# An antibody against a MIP18 family-like protein, step by step

A tyrosine, the only aromatic residue of the site, lay on a strand among charged and aliphatic neighbours. It belonged to our target, a MIP18 family-like domain-containing protein, and facing it was an antibody Fv.

The target: MRDTAGIRAMLNQVVDPCSIATGLPISLIDMGMVTKMTLNDDGAAYLELRLTSPVCWQAANIIAQVEQVVARVPGVSKVICTVDPAAEWTPDMMAAGPRAELRRLRPMGALS

The starting Fv: VH: QVQLQESGPGLVKPSETLSLTCTVSGFSITSNAVHWVRQAPGKGLEWLGVISKDGNPTYNTPFTSRLTISVDTSKNQFSLKLSSVTAADTAVYYCARNYFMAFDHWGQGTLVTVSS VL: EIVLTQSPDFQSVTPKEKVTITCRASQSVSKQLHWYQQKPDQSPKLLIKHADVLESGIPSRFSGSGSGTDFTLTINSLEAEDAATYYCQQDLSLPRTFGQGTKLEIK

All structures and binding effects here were predicted, and none should be taken as an experimental result. Numbering ran sequentially along each chain, without an antibody scheme. Each step began from the best design so far, which we'll call the parent.

## 1. Heavy Asn32Arg

Let's begin in CDR-H1, where heavy Asn32 grazed target Lys36. Asn32Arg probably impaired binding, by the prediction, and was dropped. No reliable pose emerged, but a long, positive side chain may have fitted poorly beside that lysine.

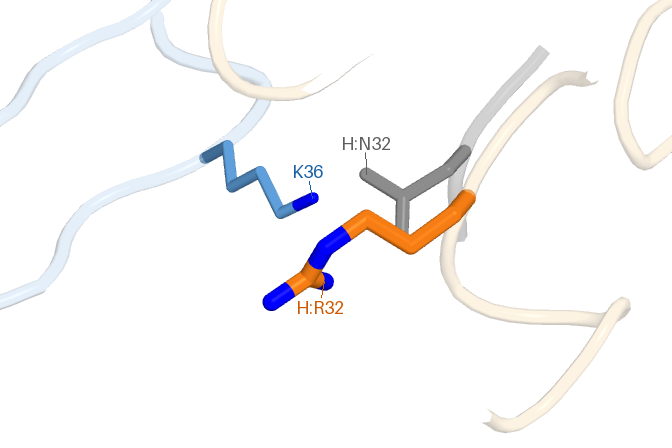
Heavy Asn32Arg beside target Lys36, with the old side chain gray, the new one orange and the target blue. These views use one predicted model apiece and draw its polar contacts as dashes; only those that persist from model to model count as bonds in the text.

## 2. Heavy Met101Leu, light Ser93Asp and Leu94Tyr

Heavy Met101 rested against target Thr82, Val83 and Asp84. Light Ser93 brushed target Pro85, while light Leu94 covered that proline and Ala86. When all three were replaced, the computed verdict was severe impairment, and the parent stayed. The variant could not be placed reliably, and no single substitution could be blamed.

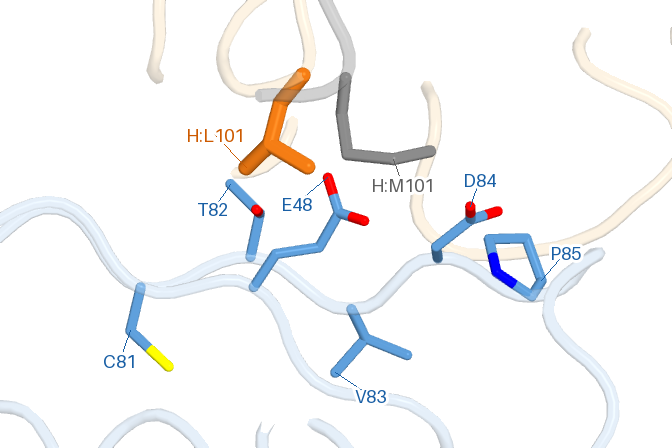
Heavy Met101Leu, overlaid on the parent's pose, with target Glu48 and Cys81 through Pro85.

## 3. Heavy Lys53Arg

Heavy Lys53, in CDR-H2, had no lasting contact with the target. Engineered into the parent, Lys53Arg roughly preserved predicted binding and was not kept. Light Lys49 now met target Tyr46, but the arginine found no partner, which may explain the indifference.

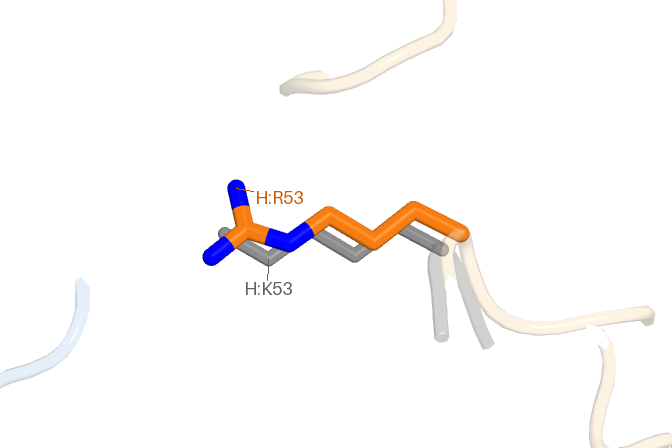
Heavy Lys53Arg, with no target residue near enough to draw.

## 4. Light Leu92Trp

In CDR-L3, light Leu92 leaned on target Val83. With Leu92Trp, the modelled complex seemed far more loosely bound, so leucine remained. There was no trustworthy pose to inspect, though the indole was plausibly too bulky for the space.

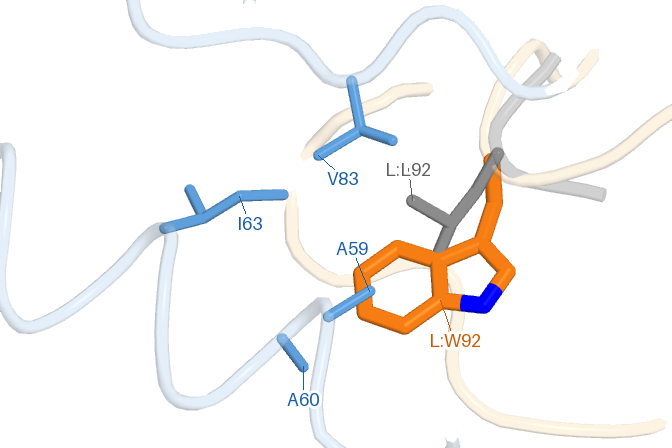
Light Leu92Trp, overlaid on the parent's pose, with target Ala59, Ala60, Ile63 and Val83.

## 5. Heavy Ser31Asp

Heavy Ser31 hydrogen-bonded through its backbone to target Lys36. Following Ser31Asp, the binder was expected to hold about as tightly as the parent, which stayed. The bond survived, although light Leu92 lost its packing against target Val83. A backbone bond presumably cared little about the side chain.

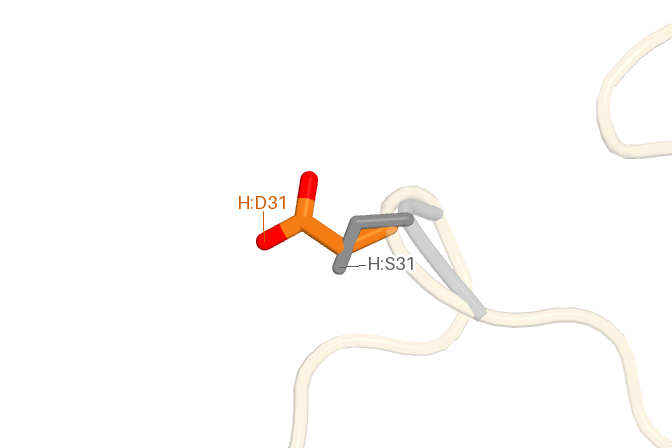
Heavy Ser31Asp, with no target residue within drawing range.

## 6. Heavy Met101Gly

Now to CDR-H3, where Met101Gly removed the heavy-chain methionine lying along target Thr82, Val83 and Asp84. It probably improved binding, as modelled, and was carried forward. Glycine made no steady contact, so contacts alone did not explain the gain. Perhaps the loop settled more easily in this background.

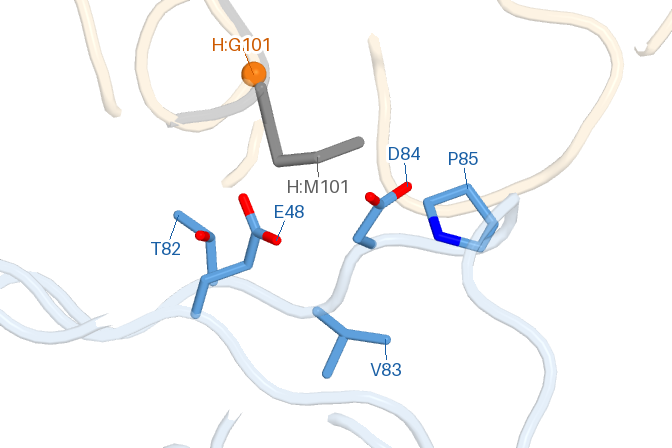
Heavy Met101Gly with target Glu48 and Thr82 through Pro85.

## 7. Heavy Lys53Arg

In the new parent, heavy Lys53 still lacked a partner. When Lys53Arg was introduced, the predicted verdict was essentially no change, and lysine stayed. This time arginine formed a salt bridge with target Glu48 but also approached target Lys36. Attraction and repulsion may have cancelled.

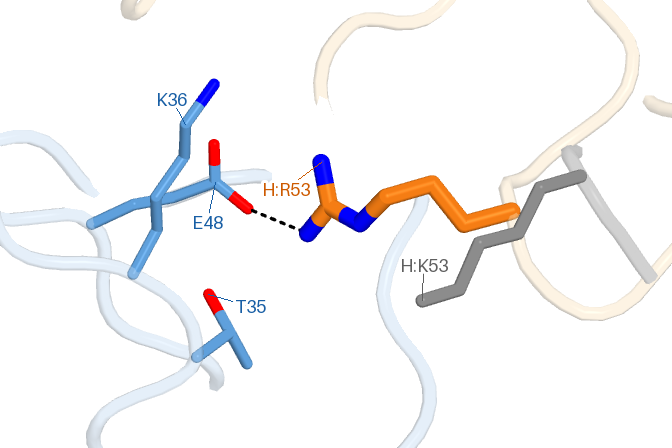
Heavy Lys53Arg with target Thr35, Lys36 and Glu48.

## 8. Heavy Phe100Lys

Heavy Phe100 spread across target Lys36, Tyr46, Leu47 and Glu48. Built into the parent, Phe100Lys greatly loosened computed binding and was discarded. No dependable pose remained. Lysine likely could not replace a flat ring against these strands, and its charge would be costly to bury.

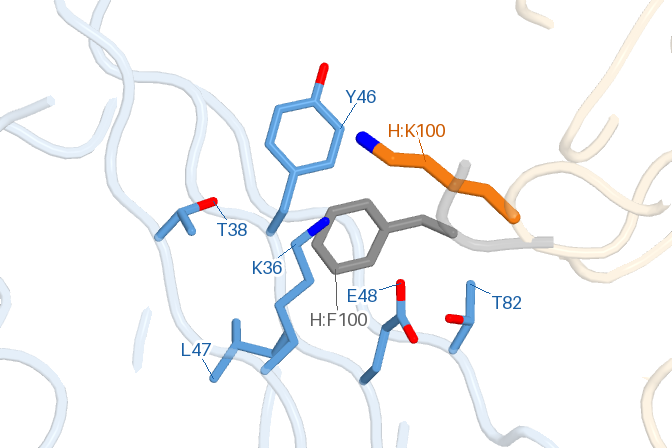
Heavy Phe100Lys with target Lys36, Thr38, Tyr46, Leu47, Glu48 and Thr82.

## 9. Light Asp91Ser

Light Asp91, in CDR-L3, only skimmed target Val83 and Pro85. With Asp91Ser, the predicted complex seemed more tightly bound, and this became the parent. Serine touched the same residues just as lightly. The benefit may have come from removing a charge, which prefers water, from beside nonpolar groups.

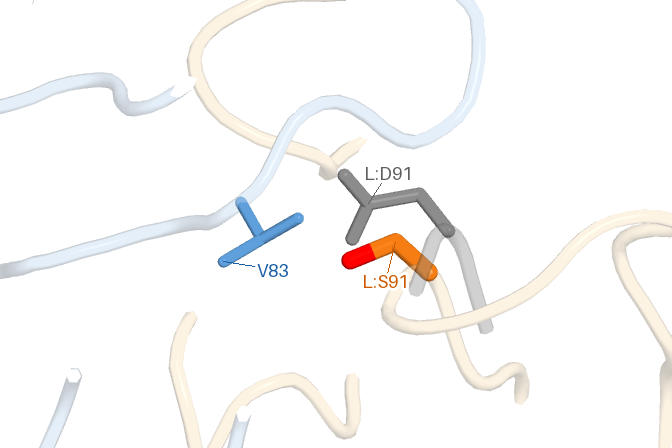
Light Asp91Ser beside target Val83.

## 10. Heavy Lys53Arg

With that serine in place, heavy Lys53 remained unengaged. Following Lys53Arg, the binder was predicted to hold about as tightly as before, and the parent stood. Arginine again paired with target Glu48 close to the positive Lys36, suggesting the same trade-off.

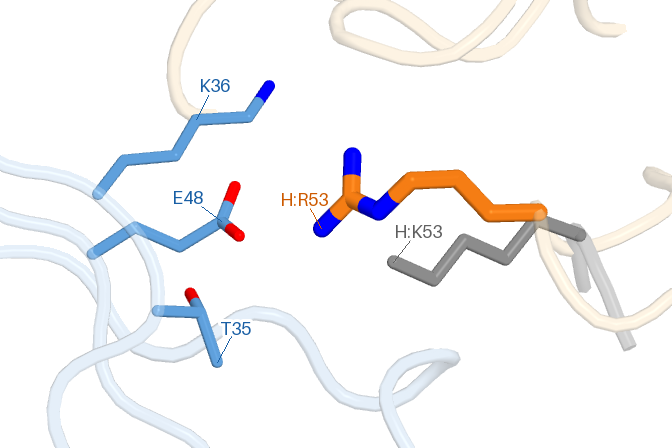
Heavy Lys53Arg near target Thr35, Lys36 and Glu48.

## 11. Light Ser93His

Light Ser93 made only glancing contact with target Pro85. Ser93His probably improved binding, according to the model, and was retained. Histidine touched the proline no more firmly, but heavy Tyr99 now settled against target Tyr46, so the effect may have been indirect.

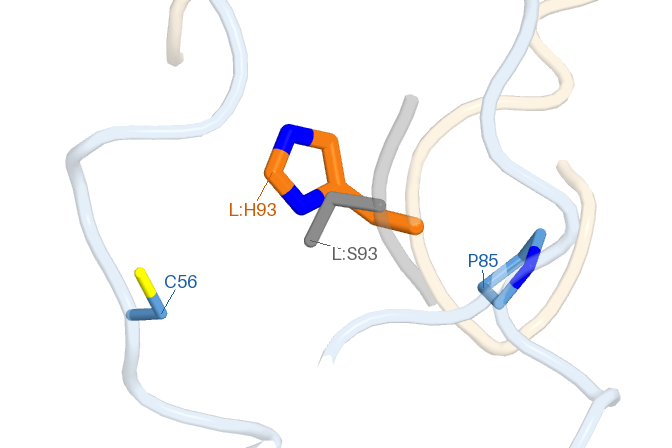
Light Ser93His with target Cys56 and Pro85.

## 12. Light Gln32Ser

In CDR-L1, light Gln32 lay against target Thr82 and Val83 and hydrogen-bonded to the valine's backbone. Once Gln32Ser was introduced, the computed verdict was impairment, so glutamine stayed. Serine held no steady contact, and heavy Tyr99 left target Tyr46. The shorter side chain apparently could not reach the strand.

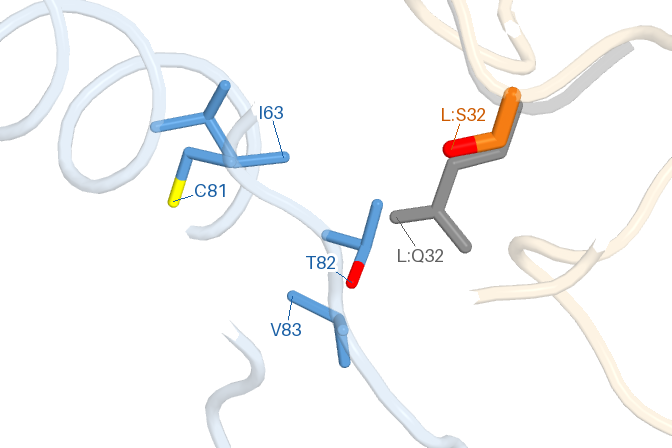
Light Gln32Ser with target Ile63, Cys81, Thr82 and Val83.

## 13. Heavy Gly101Met

Heavy Gly101 had no stable hold on the target. Engineered into this parent, Gly101Met sharply loosened predicted binding and was set aside. Methionine packed along target Thr82 through Pro85, and heavy Asn56 gained a hydrogen bond to target Glu88, yet heavy Tyr99 lost target Tyr46. Accommodating methionine in this version of the loop may have cost more than the added contacts returned.

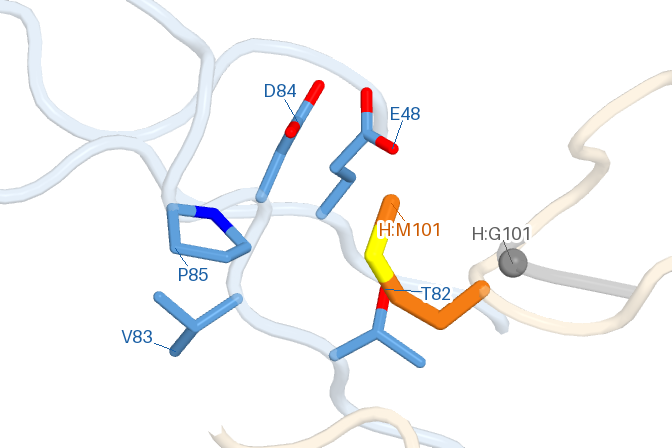
Heavy Gly101Met with target Glu48 and Thr82 through Pro85.

## 14. Heavy Thr58Leu, light His50Leu and Leu92Met

Heavy Thr58 grazed target Ala86, light His50 sat against target Ile80, and light Leu92 met target Val83. With the three substitutions, the modelled complex seemed much more loosely bound, and none was kept. Packing on the strand may have suffered, but without a credible pose the cause stayed unresolved.

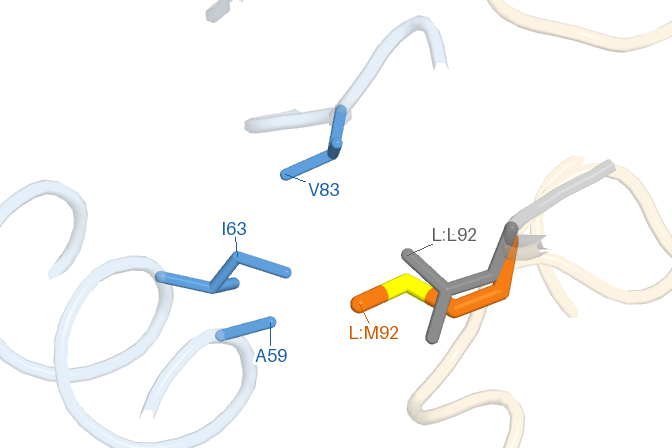
Light Leu92Met, overlaid on the parent's pose, with target Ala59, Ile63 and Val83.

## 15. Heavy Asn32Tyr

Back in CDR-H1, heavy Asn32 still brushed target Lys36. Following Asn32Tyr, the binder was expected to hold less tightly, so asparagine remained. Tyrosine found no lasting contact. Taken with the earlier arginine, this suggested a position ill suited to large side chains.

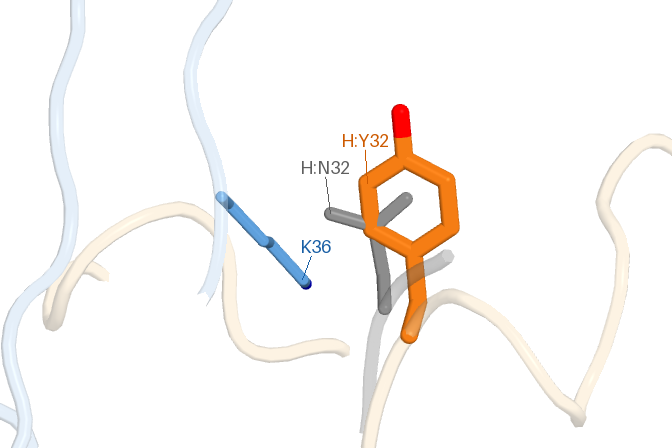
Heavy Asn32Tyr beside target Lys36.

## 16. Heavy Lys53Arg, Tyr99Asp and Gly101Met

Of these heavy-chain residues, only Tyr99 steadily touched the target, at Tyr46. Together, the substitutions probably improved binding, as computed, and all were carried forward.

Heavy Arg53 formed a salt bridge with target Glu48, and heavy Asp99 formed one with target Lys36. Heavy Met101 lay against target Glu48, Thr82, Val83 and Asp84. Elsewhere, heavy Phe100 reached target Thr38, and light Lys49 met target Tyr46.

Recall that arginine alone had been neutral and methionine alone harmful. Aspartate may have offset the positive charge near the arginine, while losing the tyrosine's bulk made room for methionine. But Tyr99Asp was never tried alone, so the credit went to the combination.

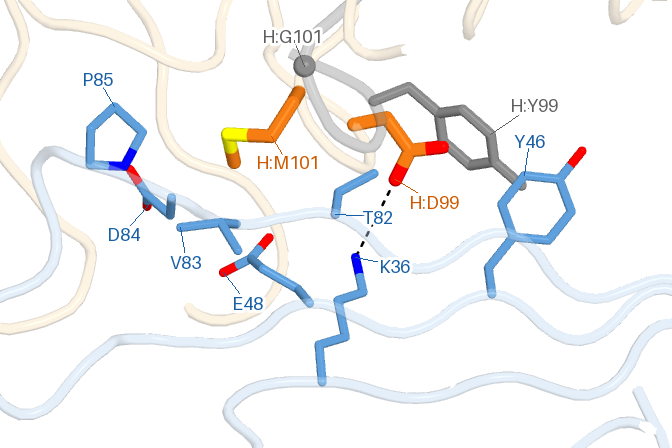
Heavy Gly101Met and Tyr99Asp with target Lys36, Tyr46, Glu48 and Thr82 through Pro85.

## 17. Heavy Asn32Trp, light Val53Glu and Leu94Asp

Heavy Asn32 skimmed target Lys36, light Val53 rested on target Ile80, and light Leu94 covered target Pro85 and Ala86. When the substitutions went in, the predicted verdict was severe impairment, and the parent stood. No convincing pose emerged. Acids facing nonpolar patches and a bulky tryptophan were all plausible causes, which this step could not separate.

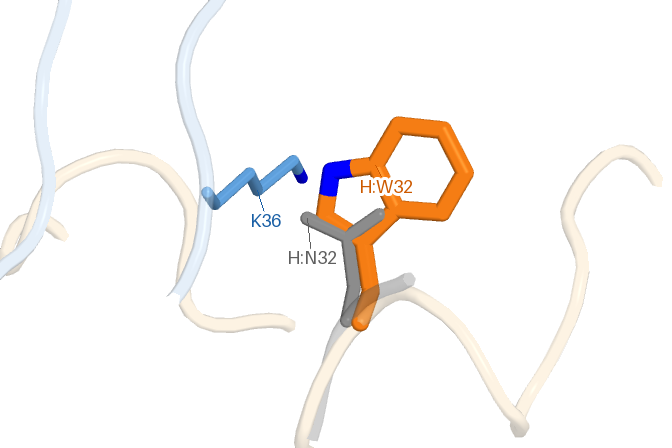
Heavy Asn32Trp, overlaid on the parent's pose, beside target Lys36.

## What the predictions favored

The best design came from step 16 and was predicted to bind far better than the start. It carried heavy Lys53Arg and Tyr99Asp with light Asp91Ser and Ser93His, while heavy position 101 had returned to methionine.

Its sequence: VH: QVQLQESGPGLVKPSETLSLTCTVSGFSITSNAVHWVRQAPGKGLEWLGVISRDGNPTYNTPFTSRLTISVDTSKNQFSLKLSSVTAADTAVYYCARNDFMAFDHWGQGTLVTVSS VL: EIVLTQSPDFQSVTPKEKVTITCRASQSVSKQLHWYQQKPDQSPKLLIKHADVLESGIPSRFSGSGSGTDFTLTINSLEAEDAATYYCQQSLHLPRTFGQGTKLEIK

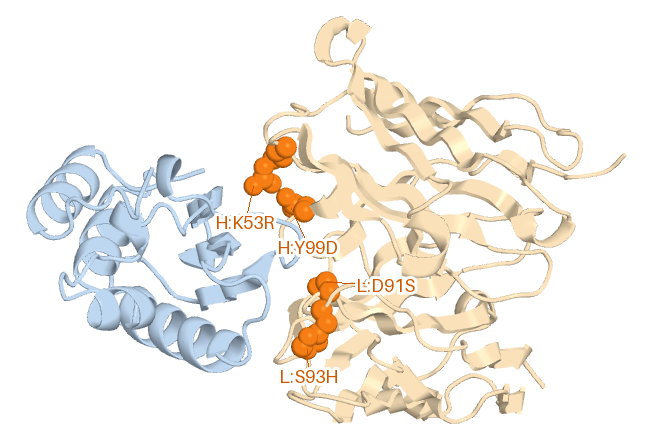
The whole final complex, with the target pale blue, the binder pale orange and side chains differing from the start as orange spheres.

So what did this target want? On the heavy chain, the predictions favored an aromatic Phe100 across the strands around target Tyr46, with Asp99 and Arg53 complementing target Lys36 and Glu48. Heavy Met101 was accommodated in that company, whereas glycine did better without it. Heavy position 31 bonded through its backbone and accepted serine or aspartate.

On the light chain, they favored Gln32 reaching the backbone of target Val83, a small neutral residue at 91 and histidine at 93. Light His50, Val53, Leu92 and Leu94 covered the nonpolar surface of target Ile80, Val83, Pro85 and Ala86.

They argued against large residues at heavy 32, tryptophan at light 92, lysine at heavy 100 and shortening light Gln32. Acids facing the nonpolar patches also looked unfavorable, although at light 53 and 94 that evidence came only from a combined step.